# Mutating a minibinder against L-rhamnose mutarotase

The target was L-rhamnose mutarotase from Eubacteriales.

Target sequence: MEKRVWTGKILPGKLEEYIRTHQQIWPEMTEALNTQGIHNYTIWNNNDTVIGYYECESLQYADKVKQESEICKRWAELMGGIMVLDAEPETNEIKSYQQIFGHK

Starting minibinder sequence: SAAEEEEREIRRRYAEMLAIQIRQARASVRKLREKLAGSSPEEYRRALRELVEFNIRMLRNRLNSLPEVIEEIRRRAQQ

Structure prediction before any mutation:
Amino acid sequence: MEKRVWTGKILPGKLEEYIRTHQQIWPEMTEALNTQGIHNYTIWNNNDTVIGYYECESLQYADKVKQESEICKRWAELMGGIMVLDAEPETNEIKSYQQIFGHK
Amino acid sequence: SAAEEEEREIRRRYAEMLAIQIRQARASVRKLREKLAGSSPEEYRRALRELVEFNIRMLRNRLNSLPEVIEEIRRRAQQ
Repeated sequence: MEKRVWTGKILPGKLEEYIRTHQQIWPEMTEALNTQGIHNYTIWNNNDTVIGYYECESLQYADKVKQESEICKRWAELMGGIMVLDAEPETNEIKSYQQIFGHK
Repeated sequence: SAAEEEEREIRRRYAEMLAIQIRQARASVRKLREKLAGSSPEEYRRALRELVEFNIRMLRNRLNSLPEVIEEIRRRAQQ
């Protein structure tokens, strides 16, 4: 079981659209998440901040499937007008998070 | 006016986020070059074209969001 946390910022004025697109998620996008092996995916918001969390068997596999998926590419294009993922300042890679605690 | 000040602040925030997105797009090109360093020139050129086109669509979508938000601010101010 592997886990990922990501964070991002919603563009000013786009929160309602962000929520609507996820509440009315494309069936093809749901299928793409299943193909990636993603489970227990939740997204949380406060002000302009969004935090996502999901689980999968392999992050490497999930990322590979995502990279090769035309549906995921279209979804990313849609999100480009709504939010931006947080990135490391110098490398501009997507900011990564380490798990430091867990309780069952 | 309050509406005009809100528009100015929204435009400023959008400009900052666009700059970040442009830097992210440039970083993605650098990573592609590293990933495909051993590949054929043709494979690299095809992958680069696809990446650039994707980044342009992302930037365009973000640029298009700004007029929509500004129009909403103005609509509220007229009510």

All structures and outcomes here were computed rather than measured, so every statement about binding is a prediction drawn from a modelled interface.

## R23I

With R23I introduced into the binder's first helix, the predicted verdict for binding was essentially no change. R23 had rested against the target's loop residue N92, whereas isoleucine lay against target P89 and E90. Nearby, binder Q24 lost its hydrogen bond to the backbone of target L85, while binder S28 gained one to N92, so losses and gains may have cancelled. The starting sequence remained the template, the design on which the next mutation was made.

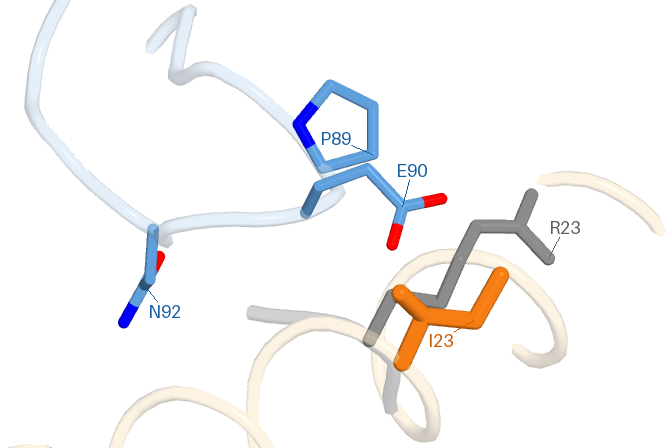
R23I beside target P89, E90 and N92, with the old side chain in gray, the new one in orange and target residues in blue. These views use one predicted model apiece and draw its polar contacts as dashes; the text goes by what most predictions agree on, which may be fewer bonds.

## E68D

The E68D variant was predicted to be less able to bind the target. E68, in the binder's second helix, had formed a salt bridge with target K14, despite lying near the similarly charged target E17. Aspartate kept the charge but made no lasting contact, probably because it is a methylene shorter. The template kept E68.

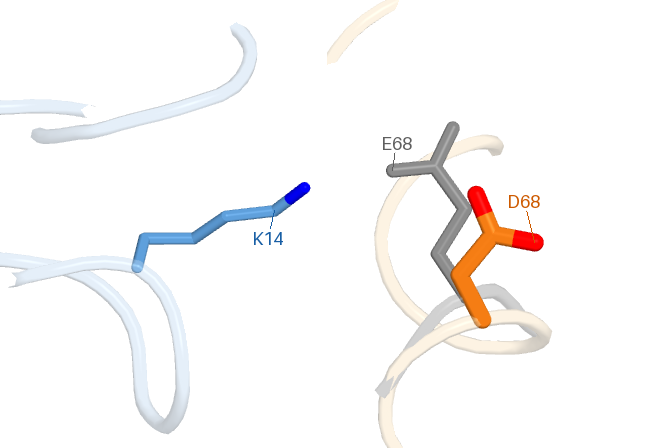
E68D and target K14.

## E68K

Our calculations indicated that E68K disfavored complex formation. Lysine gave up the salt bridge to target K14 and found no replacement partner, even with target E17 nearby. Together with the aspartate result, this suggested that the position needs both negative charge and enough reach. Glutamate stayed.

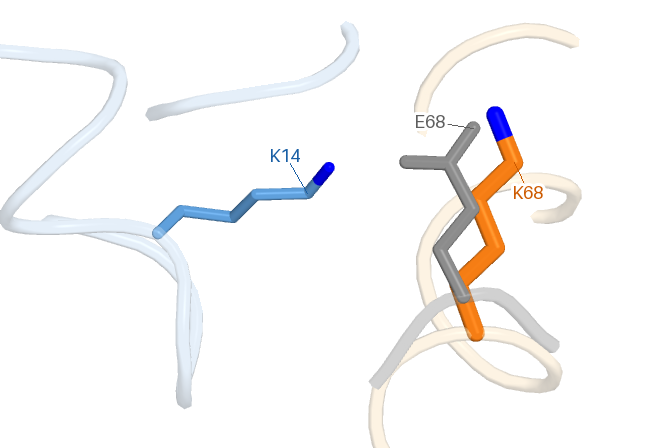
E68K shown with target K14.

## M58I

Set against the template, M58I was a large improvement in predicted binding. In the second helix, methionine had touched E77 and G80 of a target helix, while isoleucine touched only G80, so the contacts alone did not explain the gain. Glycine leaves a helix backbone exposed, and a compact, less flexible hydrophobic side chain may cover that surface at a smaller entropic cost. M58I entered the template.

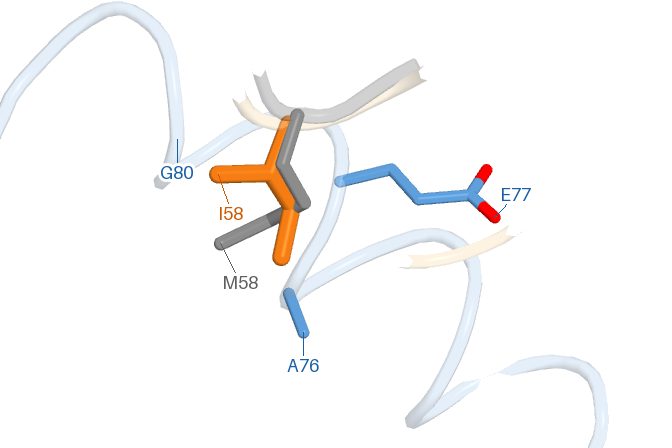
M58I facing target A76, E77 and G80.

## K31R

When K31R was introduced, modelled binding stayed about the same. In the binder's first helix, lysine and arginine each lay against target E93 and formed a salt bridge with it. Either long, positive side chain apparently served this loop glutamate equally well, and the template kept K31.

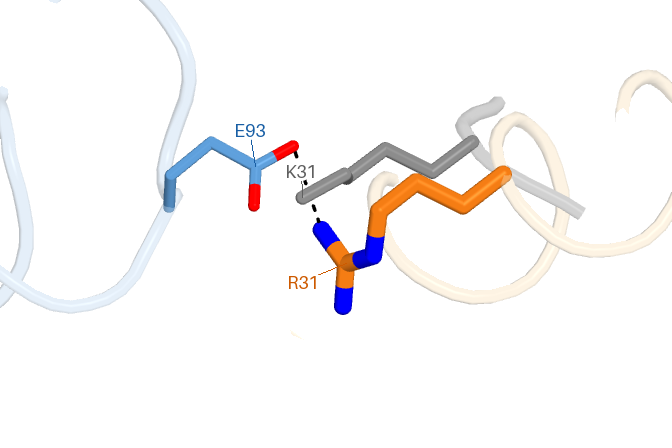
K31R and target E93.

## Q21K

The Q21K variant was expected to leave the binder better able to bind. Neither glutamine nor lysine held a persistent target contact from this first-helix position. The differences lay nearby: binder R23 gained a salt bridge with target E90, and binder Q24 hydrogen-bonded to the backbone of target A87 and leaned on P89. The benefit may therefore have been indirect, through the way the helix met this loop. Q21K joined M58I in the template.

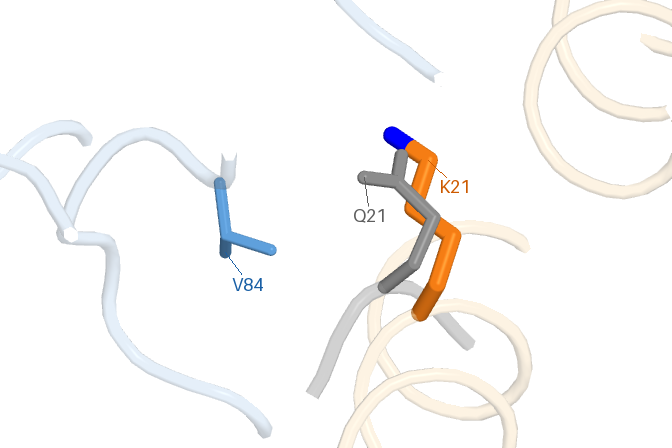
Q21K near target V84.

## I20Q

The calculations indicated that I20Q strongly disfavored complex formation. I20, in the first helix, had sat against the ring of target P89, whereas glutamine only grazed target V84, L85 and A87. The contacts recently gained by binder R23 and Q24 also disappeared. A polar amide is costly to strip of water and was probably a poor match for this nonpolar patch. I20 was retained.

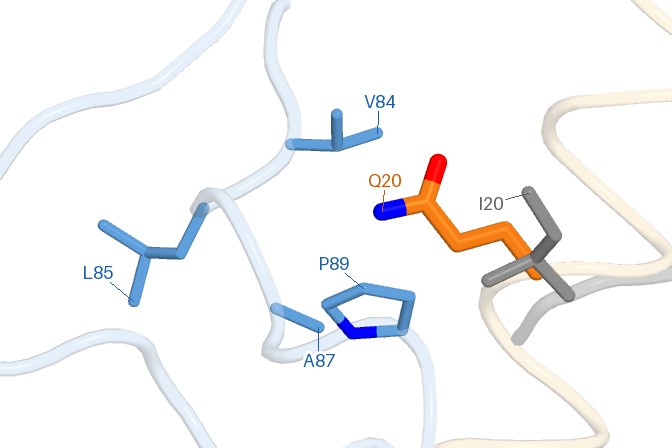
I20Q among target V84, L85, A87 and P89.

## F54M

Compared with the template, F54M was a regression in predicted binding. From the second helix, phenylalanine had covered target K73, A76 and E77. Methionine still reached K73 and E77 but missed A76, and binder K31 lost contact with target T91. A broad, rigid ring seemed to cover this helical face better than a flexible chain, and F54 stayed.

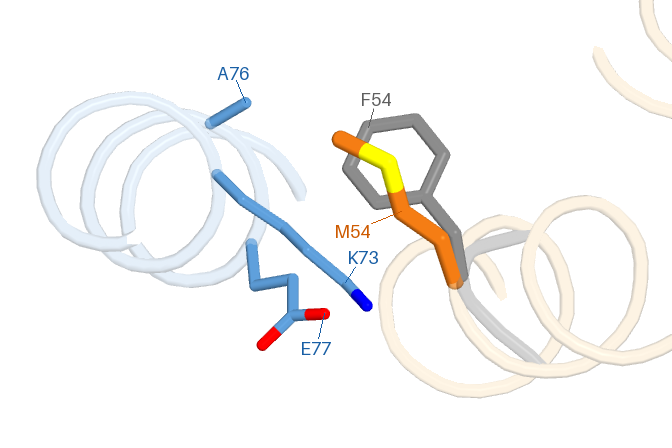
F54M against target K73, A76 and E77.

## A27G/R62K

With A27G/R62K introduced, the computed verdict was impaired binding. In the first helix, A27 had rested on target T91, while glycine only brushed T91 and N92. In the second, lysine preserved R62's contact with target L11 and its hydrogen bonds to the backbone of target G80 and M83, and also touched V84. Binder M17 shifted from target P12 toward K9. This design alone could not assign the loss to either mutation, and neither was kept.

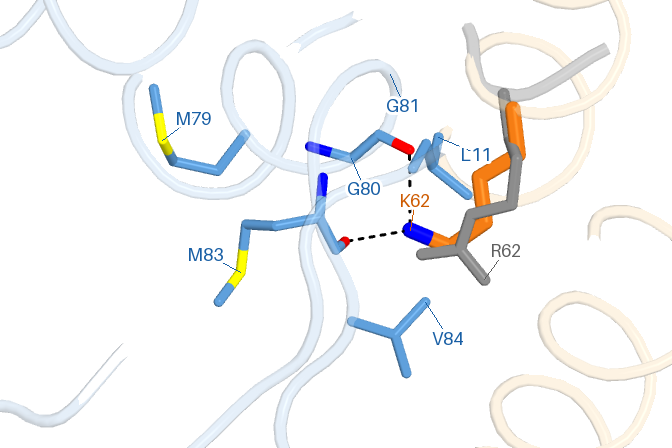
R62K with target L11, M79, G80, G81, M83 and V84.

## I58M/R62L

The I58M/R62L variant was predicted to bind about as well as the template. The restored methionine spread over target A76, E77 and G80. Leucine kept the contact with target L11 and made a main-chain hydrogen bond to G80, but could not reproduce arginine's side-chain bonds. Since isoleucine had earlier been much preferred at binder position 58, leucine may have offset the reversion, although it was not tested alone. The template was unchanged.

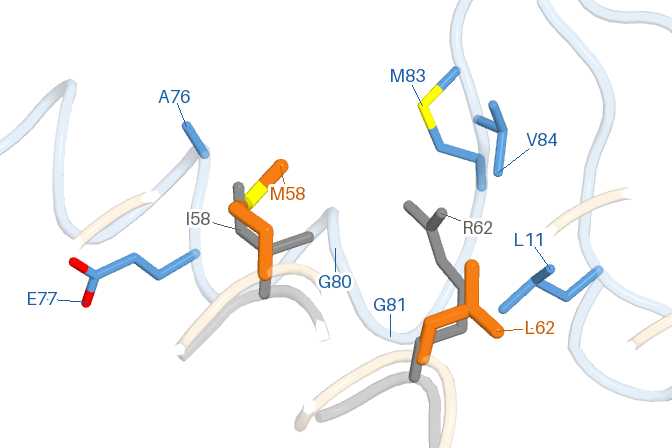
I58M and R62L with target L11, A76, E77, G80, G81, M83 and V84.

## A27G

Our calculations indicated that A27G on its own strongly disfavored the complex. Without alanine's methyl group the contact with target T91 vanished, and binder R23 and Q24 lost their hold on target E90, A87 and P89. Glycine also tends to loosen helices, which may have added to the cost. The penalty exceeded that of A27G/R62K, suggesting that glycine drove the earlier loss and lysine softened it. A27 was retained.

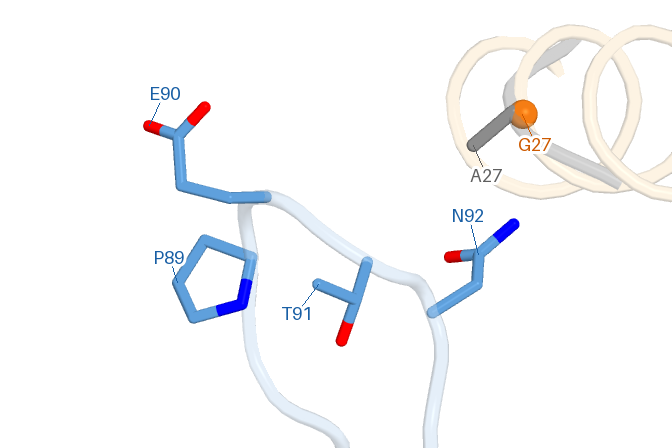
A27G beside target P89, E90, T91 and N92.

## R23W

Relative to the template, R23W was a step back in modelled binding. Tryptophan lost arginine's salt bridge with target E90 and settled on nothing else, while binder Q24 lost its bond to the backbone of target A87. Isoleucine had been tolerated here, but it had made contacts of its own and was tried before that salt bridge appeared. The bulky indole seemingly offered nothing in exchange, and R23 stayed.

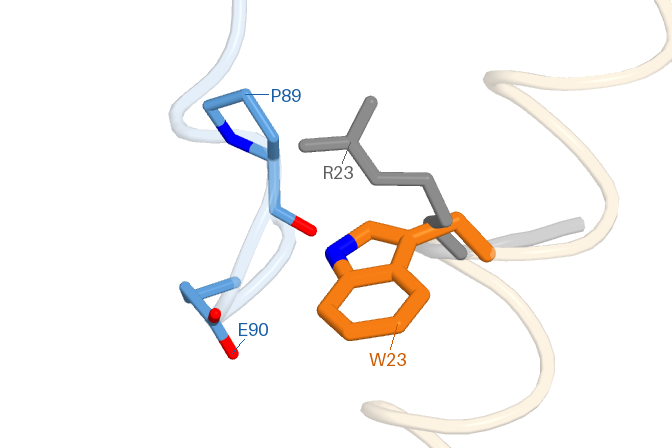
R23W near target P89 and E90.

## R62D

When R62D was introduced, the predicted result was a severe impairment. Aspartate scarcely reached target L11, G80 and G81. Binder K21 took over the hydrogen bonds to the backbone of G80 and M83, and binder I20 met target V84, but the R23 and Q24 contacts with target E90, A87 and P89 were lost. A carboxylate was probably unwelcome near backbone carbonyls that had accepted bonds from arginine or lysine. The mutation was discarded.

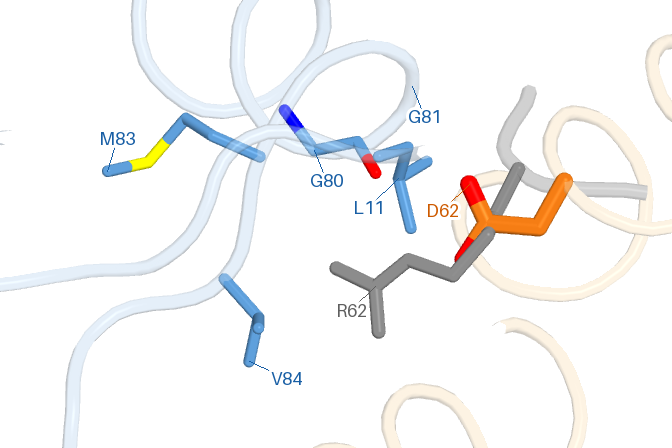
R62D with target L11, G80, G81, M83 and V84.

## R13Q

The R13Q variant was expected to be about as able to bind as the template. Glutamine kept this first-helix position's contact with target P12 but lost the salt bridge to target D48. That ion pair apparently contributed little, as is common where water competes for the charges. The template kept R13.

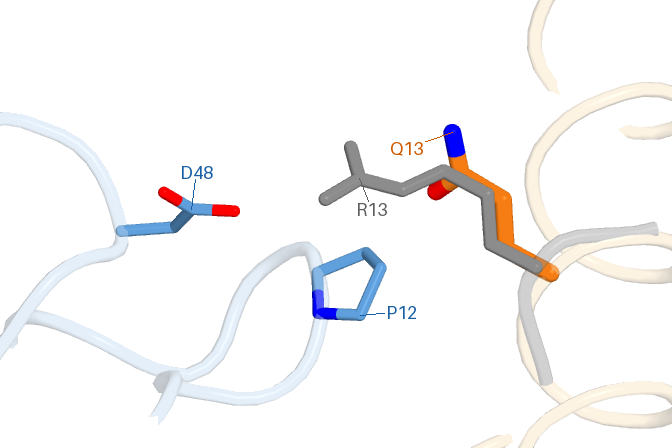
R13Q beside target P12 and D48.

## M17L/R57W

The calculations indicated that M17L/R57W heavily disfavored complex formation. In the template, M17 of the first helix had nestled among target L11, P12 and V84, and R57 of the second had formed a salt bridge with target E77. The variant could not be placed reliably on the target, so there were no new contacts to interpret. Branching at position 17, or added bulk and lost charge at 57, could each have been responsible. Neither was carried forward.

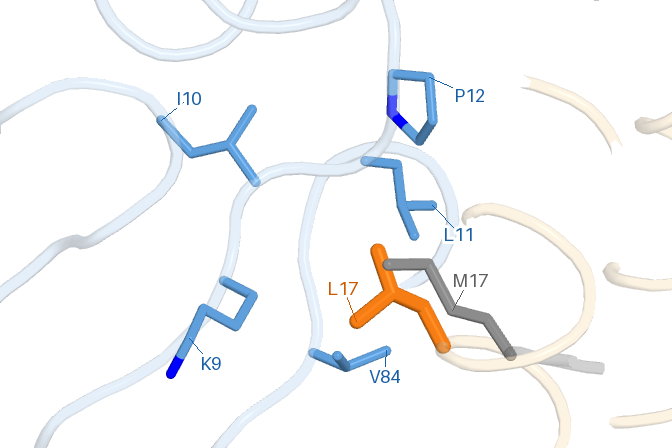
M17L with target K9, I10, L11, P12 and V84.

## Y14S

Against the template, Y14S was a large regression in predicted binding. From the first helix, tyrosine had lain across target L11 and P12 and hydrogen-bonded to the P12 backbone. Serine made only glancing contact with P12, and binder M17 slid from that proline toward target K9 and I10. A hydroxyl evidently was not enough without the ring to position it and cover the loop. Y14 was kept.

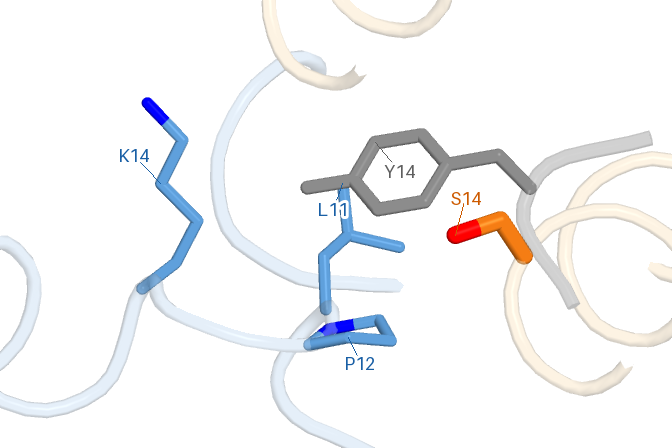
Y14S near target L11, P12 and K14.

## I58Y/V69F

With I58Y/V69F introduced, the computed verdict was much weaker binding. Both second-helix residues had sat against target glycines, I58 on G80 and V69 on G13. No trustworthy arrangement of the complex emerged for the variant. Such close approaches plausibly leave little room for aromatic rings, although the two mutations could not be judged separately. The template kept both original residues.

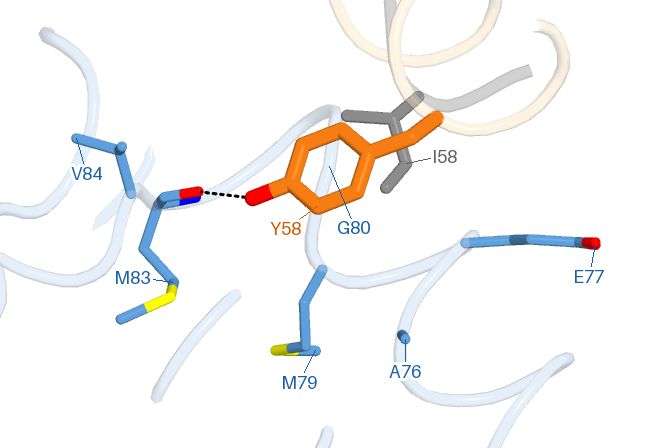
I58Y with target A76, E77, M79, G80, M83 and V84.

## S65Y

The S65Y variant was predicted to be far less able to bind. S65, in the second helix, had tucked against target K14 and hydrogen-bonded to the backbone of target G81. With tyrosine, the binder's position on the target became too uncertain to read contacts from. The likeliest inference was that a large ring could not fit where serine had, and S65 stayed.

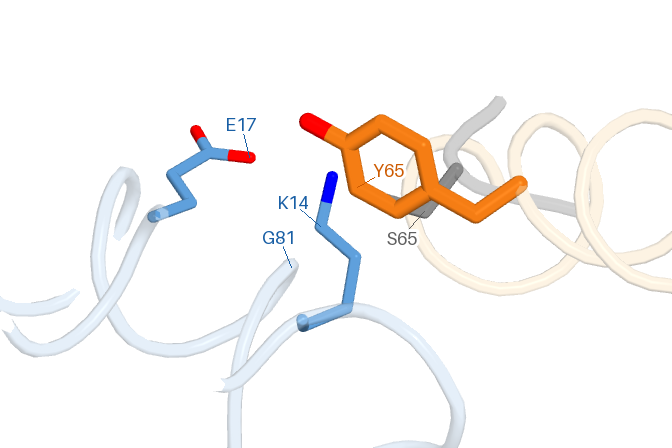
S65Y among target K14, E17 and G81.

## E34R/R62A

Our calculations indicated that E34R/R62A favored complex formation. E34, in the first helix, had made no lasting target contact, whereas arginine formed a salt bridge with target E93. Alanine at 62 only skimmed target L11, G80 and G81, while binder K21 bonded to the backbone of G80 and M83 in arginine's place and binder I20 met target V84. The R23 and Q24 contacts with target E90, A87 and P89 were lost.

Much the same rearrangement had accompanied R62D, so it could not by itself explain the gain. The new salt bridge, the absence of a carboxylate at 62, or both may have mattered, but neither mutation was tested alone. Both entered the template.

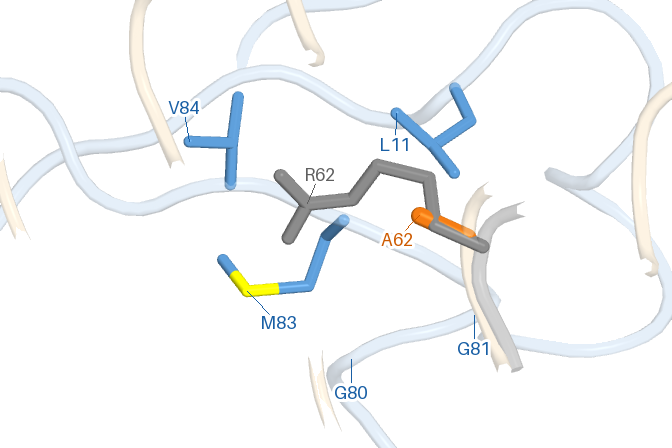
R62A with target L11, G80, G81, M83 and V84.

## Q21K/E34R/M58I/R62A

The best design overall carried Q21K/E34R/M58I/R62A. It was predicted to bind far better than the starting sequence, and its interface was modelled with confidence.

Final sequence: SAAEEEEREIRRRYAEMLAIKIRQARASVRKLRRKLAGSSPEEYRRALRELVEFNIRILRNALNSLPEVIEEIRRRAQQ

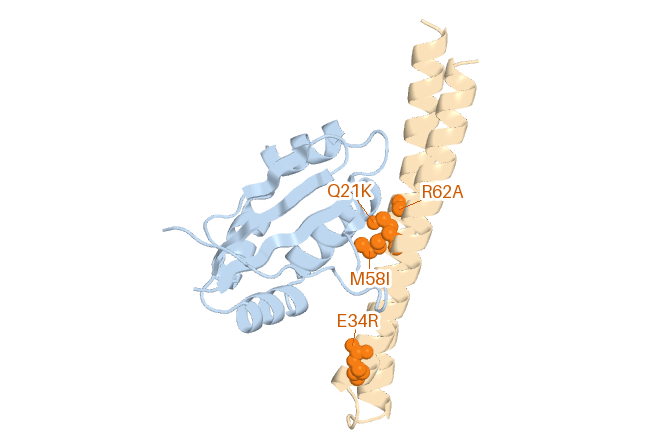
The whole final complex, with the target in pale blue, the binder in pale orange and side chains that differ from the start as orange spheres.

## What the target wanted from a binder

The predictions favored nonpolar cover for target L11, P12 and V84, supplied by the binder's first helix through Y14, M17 and I20. Tyrosine's ring and backbone hydrogen bond at 14, a hydrophobic side chain at 20 and alanine rather than glycine at 27 all appeared important. M17 was changed only in combination, so its requirements remained less certain.

Along the second helix, they favored an aromatic ring at 54 over target K73, A76 and E77, a compact isoleucine at 58 against target G80, and a small serine at 65 beside target G81. The backbone of target G80 and M83 called for a hydrogen-bond donor, which could come from binder position 62 or, when that residue was small, from K21.

Charge preferences were local. Glutamate at 68 suited target K14, and a positive side chain at 31 or 34 paired with target E93, whereas the bridge to target D48 seemed dispensable. The predictions argued against aspartate at 62, shortening or reversing the charge at 68, tryptophan at 23, and aromatic bulk where the binder closely approached the target's glycines, most clearly at position 65.